The target was a DNA-binding protein of the MmcQ/YjbR family, and the binder was a nanobody. The site combined several strands with short helical stretches and a loop bearing valine, glycine and tryptophan.

Target sequence: MADDVDAIFQRLKRLTAEAGLPDVEESTSYGNPALKVGGKSFVAVKNAETIVISISLDDKEHLLEMAPDVYFQTDHYVGWPHLPVRAAVIGDEELRLRLIGAWLFRAPKKLAAGFKDQARS

Starting nanobody: ELQLVESGGGLVQAGGSLTVSCAASGFTLSDYNMGWSRQAPGKERELVAAIFTNGRTYYADTVKGRFTISRDNAKNTLYLQMNSLKPEDTAMYYCAKRVSDDDWPYDYWGQGTQVTVSG

Predicted starting complex, target first:
């Protein structure tokens, strides 16, 4: 349902705001609602069930092994730094951490360094 | 001109081995993620193996331990060594150049080579 996609996207916007992620832009990525930093998508809503996050290949392999009920992979994403997430399964606390990680993965280096410095204060 | 030409398919008995090859031209194979996909009649195409630019590999669970993907950069050629073949491995096998455009993954693939495993 379009309402489910919108609800997931509002959840993503709320969590990124709560995490204090700067310079987040609302946009689309191949027709899907997306959040971008530095012109690059770090998360998108693929459909009414699936969020796709940006993530390193190493962390992606780890999450697929350790939490297959939450994270999965289709052939489309094999070898790329994109990880499907079951929106109805992942809790807000874990999703917030994934959003921070995704933002850091895509953000320009100077912007990411500034965020990390603030977080360590 | 970008081309991917698969070869080496054929008929093989269950339990046998076969190597399929993919000659690439128009690009340097090692600069891209490469893969082998297969499609059996009435089934969707599935990725069975991939080799990434950093040399790491992926295998589908159905072929893990039996198939080995490799590349020869000097020949610009991708290989799939298939051991312990089963009738379920019967399919058209496609070489794929796996690319990402604006963070959207997609594949280019060749015409395929037929592998038929008889019991």
């Amino acid at each position: 349902m379009a309402d489910d996609v919108d609800a997931i996207f509002q959840r993503l916007k709320r969590l990124t705001a709560e995490a204090g992620l700067p310079d987040v832009e609302e946009s689309t990525s191949y027709g899907n609602p997306a959040l971008k930093v530095g012109g690059k998508s770090f998360v998108a809503v693929k459909n009414a069930e699936t969020i796709v996050i940006s993530i390193s290949l190493d962390d992606k392999e780890h999450l697929l092994e350790m939490a297959p009920d939450v994270y999965f992979q289709t052939d489309h994403y094999v070898g790329w730094p994109h990880l499907p997430v079951r929106a109805a399964v992942i809790g807000d606390e874990e999703l917030r951490l994934r959003l921070i990680g995704a933002w850091l993965f895509r953000a320009p280096k100077k912007l990411a360094a500034g965020f990390k410095d603030q977080a360590r204060s | 001109e970008l081309q991917l030409v698969e070869s080496g398919g054929g008929l093989v008995q269950a339990g046998g081995s076969l190597t399929v090859s993919c000659a690439a031209s128009g690009f340097t194979l090692s600069d891209y993620n490469m893969g082998w996909s297969r499609q059996a009649p009435g089934k969707e195409r599935e990725l069975v193996a991939a080799i990434f630019t950093n040399g790491r590999t992926y295998y589908a669970d159905t072929v893990k331990g039996r198939f080995t993907i490799s590349r020869d950069n000097a020949k610009n050629t991708l290989y799939l060594q298939m051991n312990s073949l089963k009738p379920e491995d019967t399919a058209m096998y496609y070489c794929a150049k796996r690319v990402s455009d604006d963070d959207w993954p997609y594949d280019y693939w060749g015409q395929g080579t037929q592998v038929t495993v008889s019991g």

Every verdict on binding came from a computed assessment of a modelled complex, and nothing was measured. Residues are numbered sequentially along each chain, without an antibody scheme. Each step modified the parent, meaning the best design so far.

The first step changed Asn54 to Ser in CDR2 and Ser100 to Ile in CDR3, and predicted affinity rose. Position 54 had no lasting contact in either form, while both residues at 100 lay against the target's Trp80. Isoleucine plausibly offered that ring more nonpolar surface, although this step could not separate the substitutions. Both were carried forward.

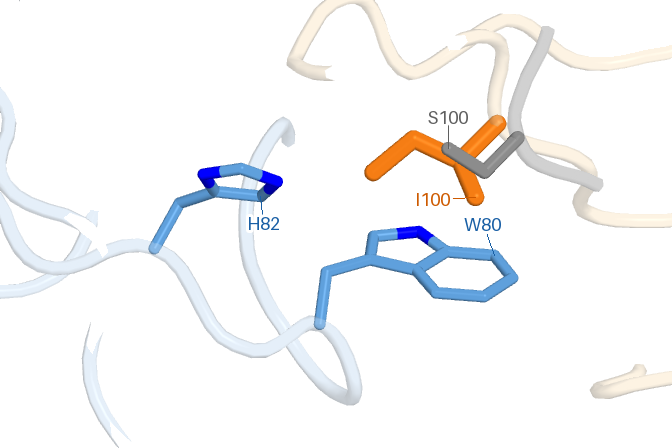
Ser100 to Ile beside the target's Trp80 and His82, with the old side chain gray, the new one orange and target residues blue. Only one of the repeated predictions is pictured each time, with dashes for its possible hydrogen bonds; the text follows the consensus of the predictions, so the two can differ.

Tyr58 to His in CDR2, paired with Arg98 to Lys in CDR3, underperformed badly in silico. Histidine still met the target's Val78. Lysine, however, only grazed the surface where arginine had hydrogen-bonded to the backbone of target Asp75 and Val78, suggesting that positive charge could not replace arginine's reach and multiple donors. Either substitution could have contributed, and neither was kept.

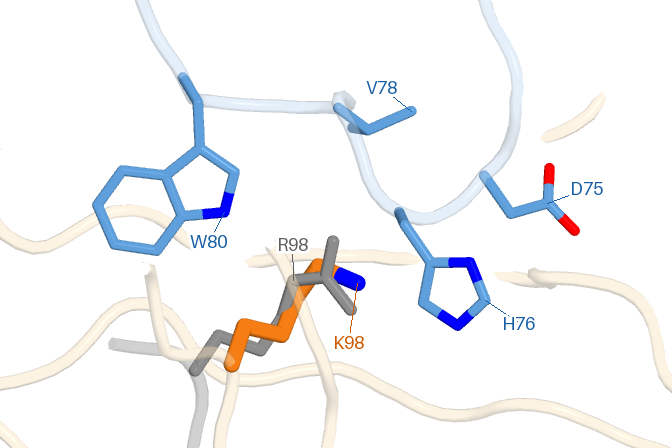
Arg98 to Lys near the target's Asp75, His76, Val78 and Trp80.

Changing Asn33 to Gln in CDR1 left computed binding about level. The longer amide stayed against the target's Trp80 and moved its hydrogen bond from the backbone of Gly79 to that of Val78, apparently an even trade. The parent retained asparagine.

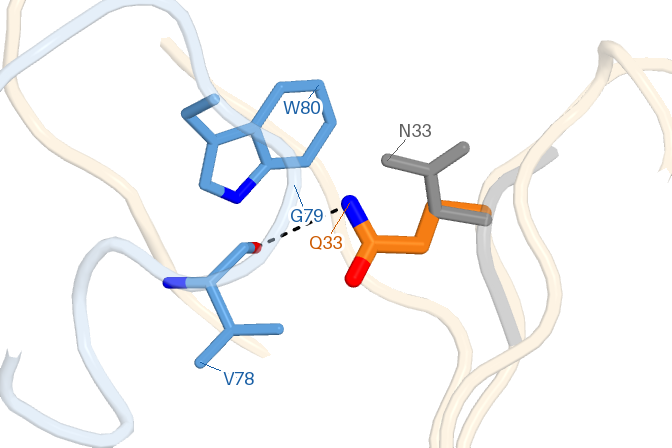
Asn33 to Gln with the target's Val78, Gly79 and Trp80.

The predicted effect of Phe52 to Trp in CDR2 was strongly negative. Tryptophan preserved the contacts with target Val78 and Gly79 and formed a hydrogen bond to the Gly79 backbone, but the binder's Asn33 lost its own bond there. The larger ring may have crowded its neighbor, and it was dropped.

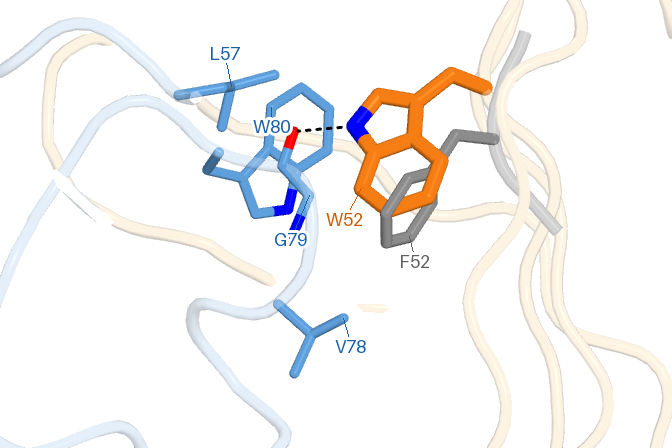
Phe52 to Trp near the target's Leu57, Val78, Gly79 and Trp80.

With Arg98 to Gly and Ile100 to Asn, predicted affinity fell sharply, and the parent stood. The variant could not be placed reliably on the target, so its contacts were unknown. Glycine had no side chain to supply arginine's hydrogen bonds, and asparagine was presumably a poorer partner for the target's Trp80.

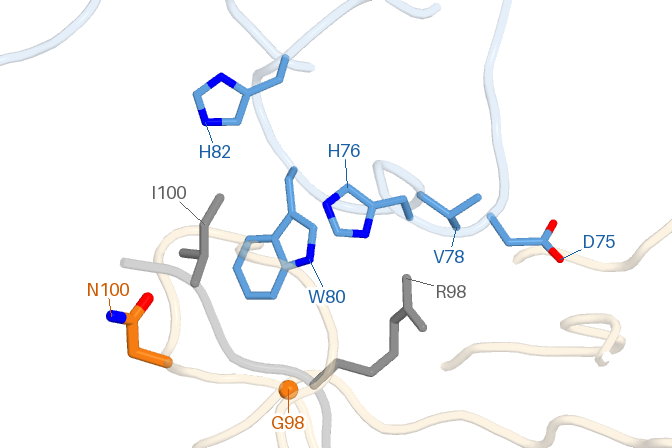
Arg98 to Gly and Ile100 to Asn, laid onto the parent's pose near target Asp75, Val78 and Trp80.

Arg98 to Tyr, made alone, was far inferior by the score and was discarded. Again no trustworthy binding geometry emerged. Because this step isolated position 98, it supported the inference that arginine's bonds to the target backbone anchored the interface.

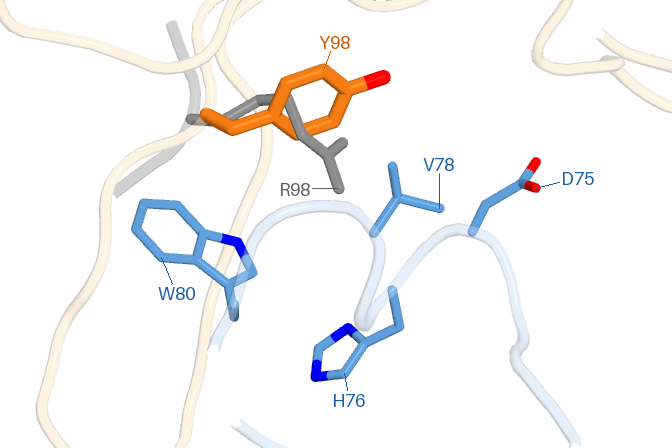
Arg98 to Tyr with the target's Asp75, His76, Val78 and Trp80.

Next came Phe52 to Ile, and computed binding went up. Isoleucine gave up the target's Val78 but still touched Gly79, which the binder's Tyr58 now reached as well. Glycine leaves its backbone exposed, and a compact hydrophobic residue may have let CDR2 settle around it better than either aromatic ring had. This variant became the parent.

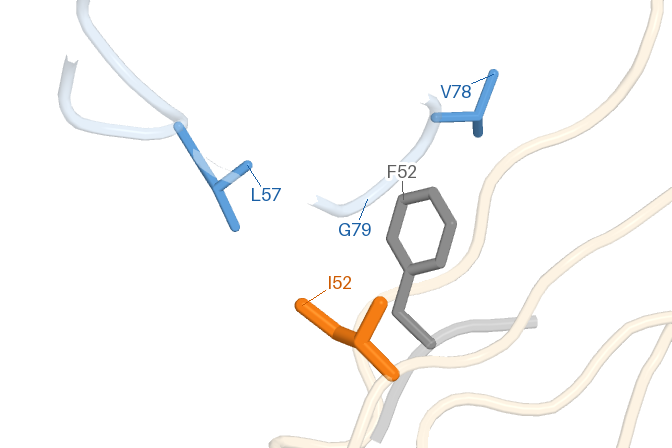
Phe52 to Ile beside the target's Leu57, Val78 and Gly79.

Arg56 to Pro in CDR2 had a negative predicted effect. Arginine had formed salt bridges with the target's Asp58 and Glu61, whereas proline made no persistent contact, and the binder's Tyr58 slipped off Gly79. Lost charge pairing was the likely cause, perhaps compounded by proline's rigid backbone. Arginine stayed.

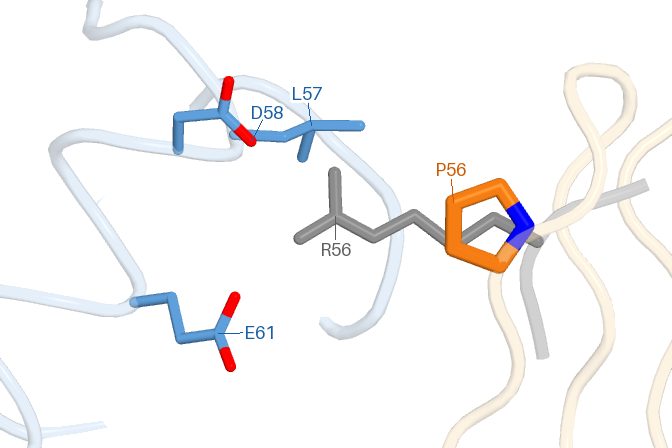
Arg56 to Pro near the target's Leu57, Asp58 and Glu61.

Tyr58 to Arg sent computed binding steeply down. Arginine gained a salt bridge to target Glu61 and still touched Val78, but no longer covered Gly79. A flat ring over this loop seemed to be worth more than an extra ion pair, and the parent kept tyrosine.

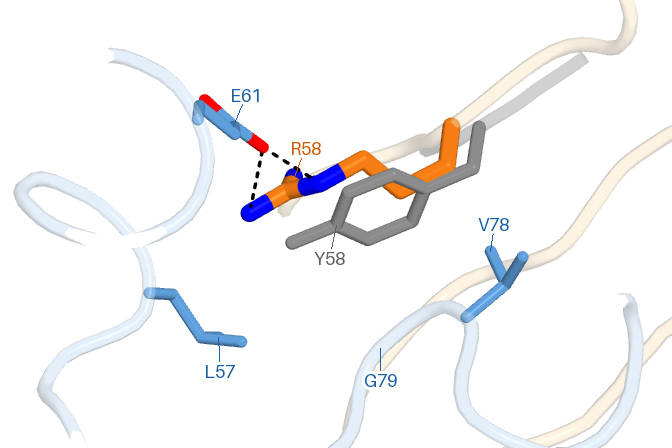
Tyr58 to Arg with the target's Leu57, Glu61, Val78 and Gly79.

A step combining Ile100 to Lys and Trp104 to Val in CDR3 underperformed in silico. Lysine remained on the target's Trp80 and hydrogen-bonded to His82, but brought its positive charge close to target Arg106. Valine still met target Tyr30, though with a much smaller side chain, and the binder's Asn33 and Asp102 lost hydrogen bonds. Repulsion, reduced surface or both could explain the result, and the pair was set aside.

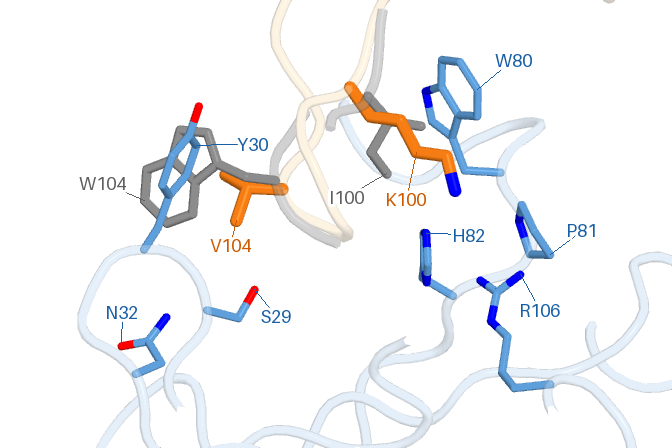
Ile100 to Lys and Trp104 to Val among target residues including Tyr30, Trp80, His82 and Arg106.

Tyr58 to Phe was essentially neutral by the score, so the parent was unchanged. Both rings rested on the target's Val78 and Gly79, which implied that the ring did the work and the hydroxyl added little.

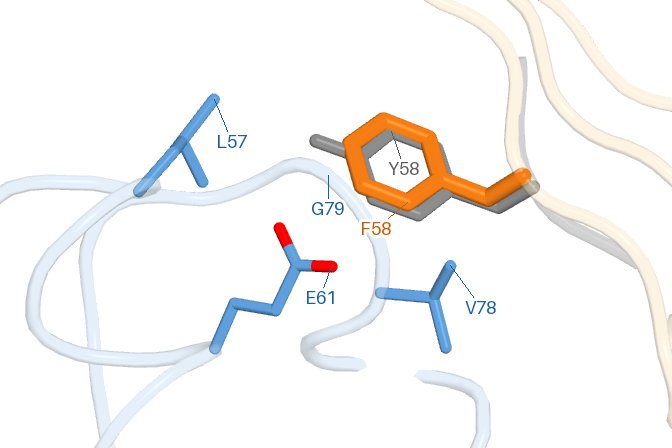
Tyr58 to Phe beside the target's Leu57, Glu61, Val78 and Gly79.

When Ala50 to Gly in CDR2 accompanied Asp101 to Arg in CDR3, predicted affinity fell. Alanine had only brushed the target's Val78, while aspartate had leaned on Tyr30 and hydrogen-bonded to it. Neither replacement held a contact, and the binder's Asp102 lost its bonds to target Ser41 as neighboring contacts rearranged. The contacts pointed toward position 101, but glycine's flexibility could also have mattered. Both substitutions were dropped.

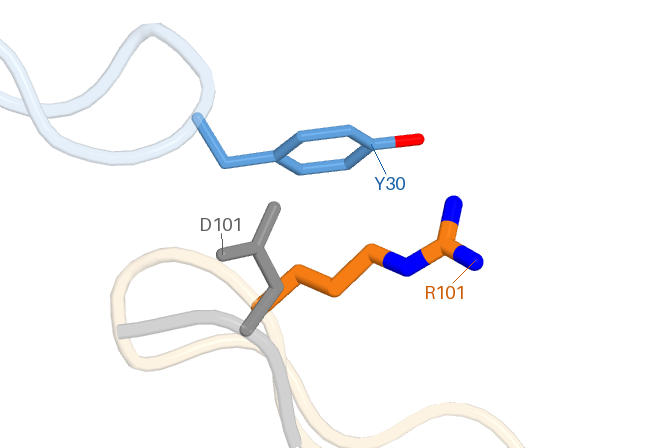
Asp101 to Arg near the target's Tyr30.

Asn33 to Leu proved markedly inferior by the score and was not kept. Leucine lay against target Gly79 and Trp80, but its side chain could not hydrogen-bond to the backbone, and the binder's Asp102 again let go of Ser41. Since glutamine had been tolerated, an amide appeared to suit this position better than a hydrocarbon.

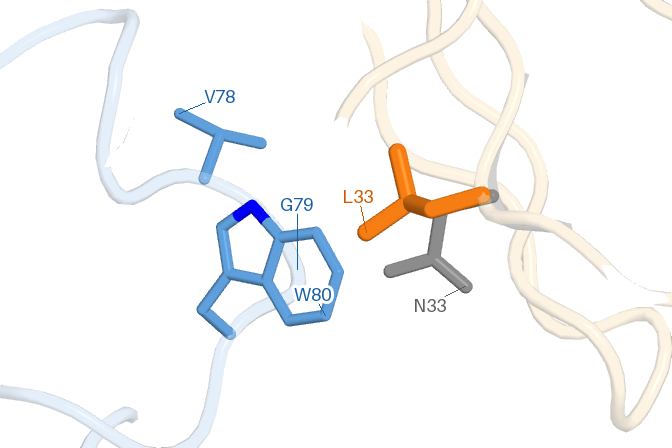
Asn33 to Leu with the target's Val78, Gly79 and Trp80.

Ile52 to Phe and Ile100 to Ser restored two starting residues, and computed binding went far down. Phenylalanine regained target Val78 while the binder's Tyr58 lost Gly79. Serine touched target Trp80 but not His82, which isoleucine had also reached in this parent. The result fitted the earlier gains without revealing each position's share, and both isoleucines remained.

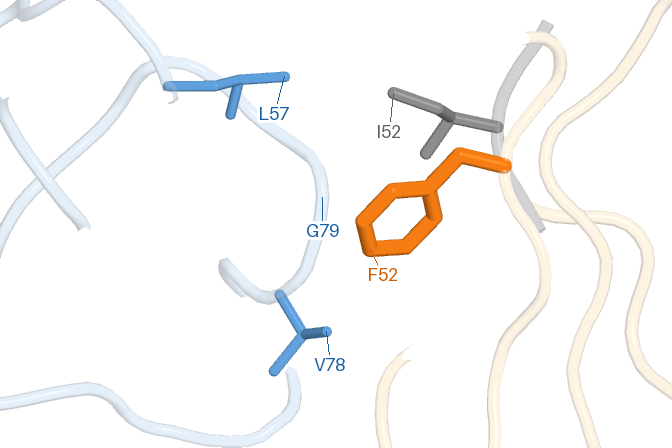
Ile52 to Phe near the target's Leu57, Val78 and Gly79.

Asp103 to Ile in CDR3 outperformed the parent in silico. Aspartate had hydrogen-bonded to the target's Ser29. Isoleucine instead nestled among Ser41, Val43, Ala44, Val52 and His82 on the target's strands, and its backbone bonded to Tyr77. The binder's Trp104 also gained target Asn32 and Ala44, and Arg98 added a bond to the backbone of target His76. Burying a largely nonpolar patch probably outweighed the losses, which included the bond from binder Asn33 to Gly79. The substitution was carried forward.

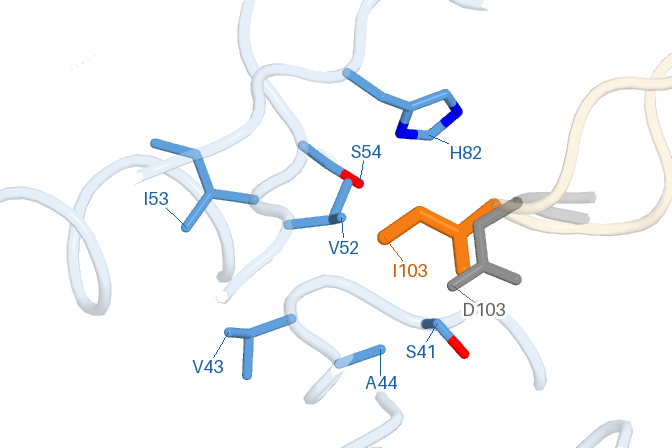
Asp103 to Ile among target residues including Ser41, Val43, Ala44, Val52 and His82.

For Pro105 to Ala in CDR3, the predicted effect was negative. Alanine kept the target's His76 and Tyr77 but lost Trp80, and the binder's Asp101 and Trp104 both parted from target Tyr30. Proline, which was retained, may have shaped the loop as well as supplying contact surface.

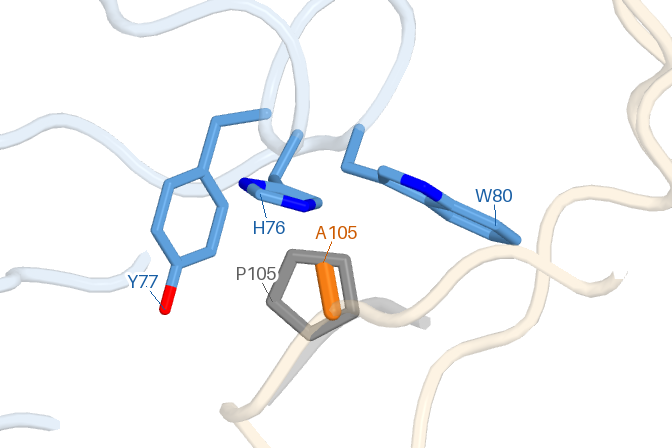
Pro105 to Ala beside the target's His76, Tyr77 and Trp80.

The best design overall carried Phe52 to Ile, Asn54 to Ser, Ser100 to Ile and Asp103 to Ile. It was far superior to the starting nanobody by the score, and its interface was modelled with confidence.

Final nanobody: ELQLVESGGGLVQAGGSLTVSCAASGFTLSDYNMGWSRQAPGKERELVAAIITSGRTYYADTVKGRFTISRDNAKNTLYLQMNSLKPEDTAMYYCAKRVIDDIWPYDYWGQGTQVTVSG

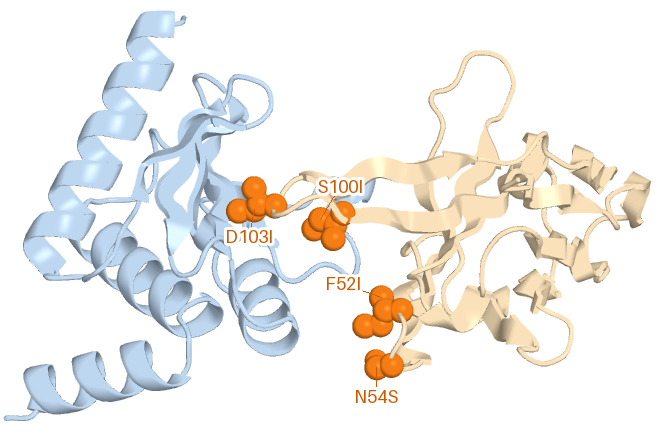
The final complex, with the target pale blue, the binder pale orange and side chains that differ from the start as orange spheres.

The predictions favored a binder that gripped the target's Asp75 to Trp80 segment while covering the adjacent strands. On the binder, that meant arginine at 98 for backbone hydrogen bonds, compact isoleucine at 52, tyrosine or phenylalanine at 58, an amide at 33 and proline at 105. Isoleucine at 103 suited the nonpolar strand surface, and arginine at 56 complemented the acidic helix. Support for the binder's Ile100, Asp101 and Trp104 came only from paired substitutions, while its Leu47 and Asp102 made contacts but were never varied. The predictions disfavored replacing Arg98, introducing tryptophan at 52, leucine at 33, proline at 56 or arginine at 58, and trimming Pro105 to alanine. More tentatively, they also argued against positive charge at 100 or 101.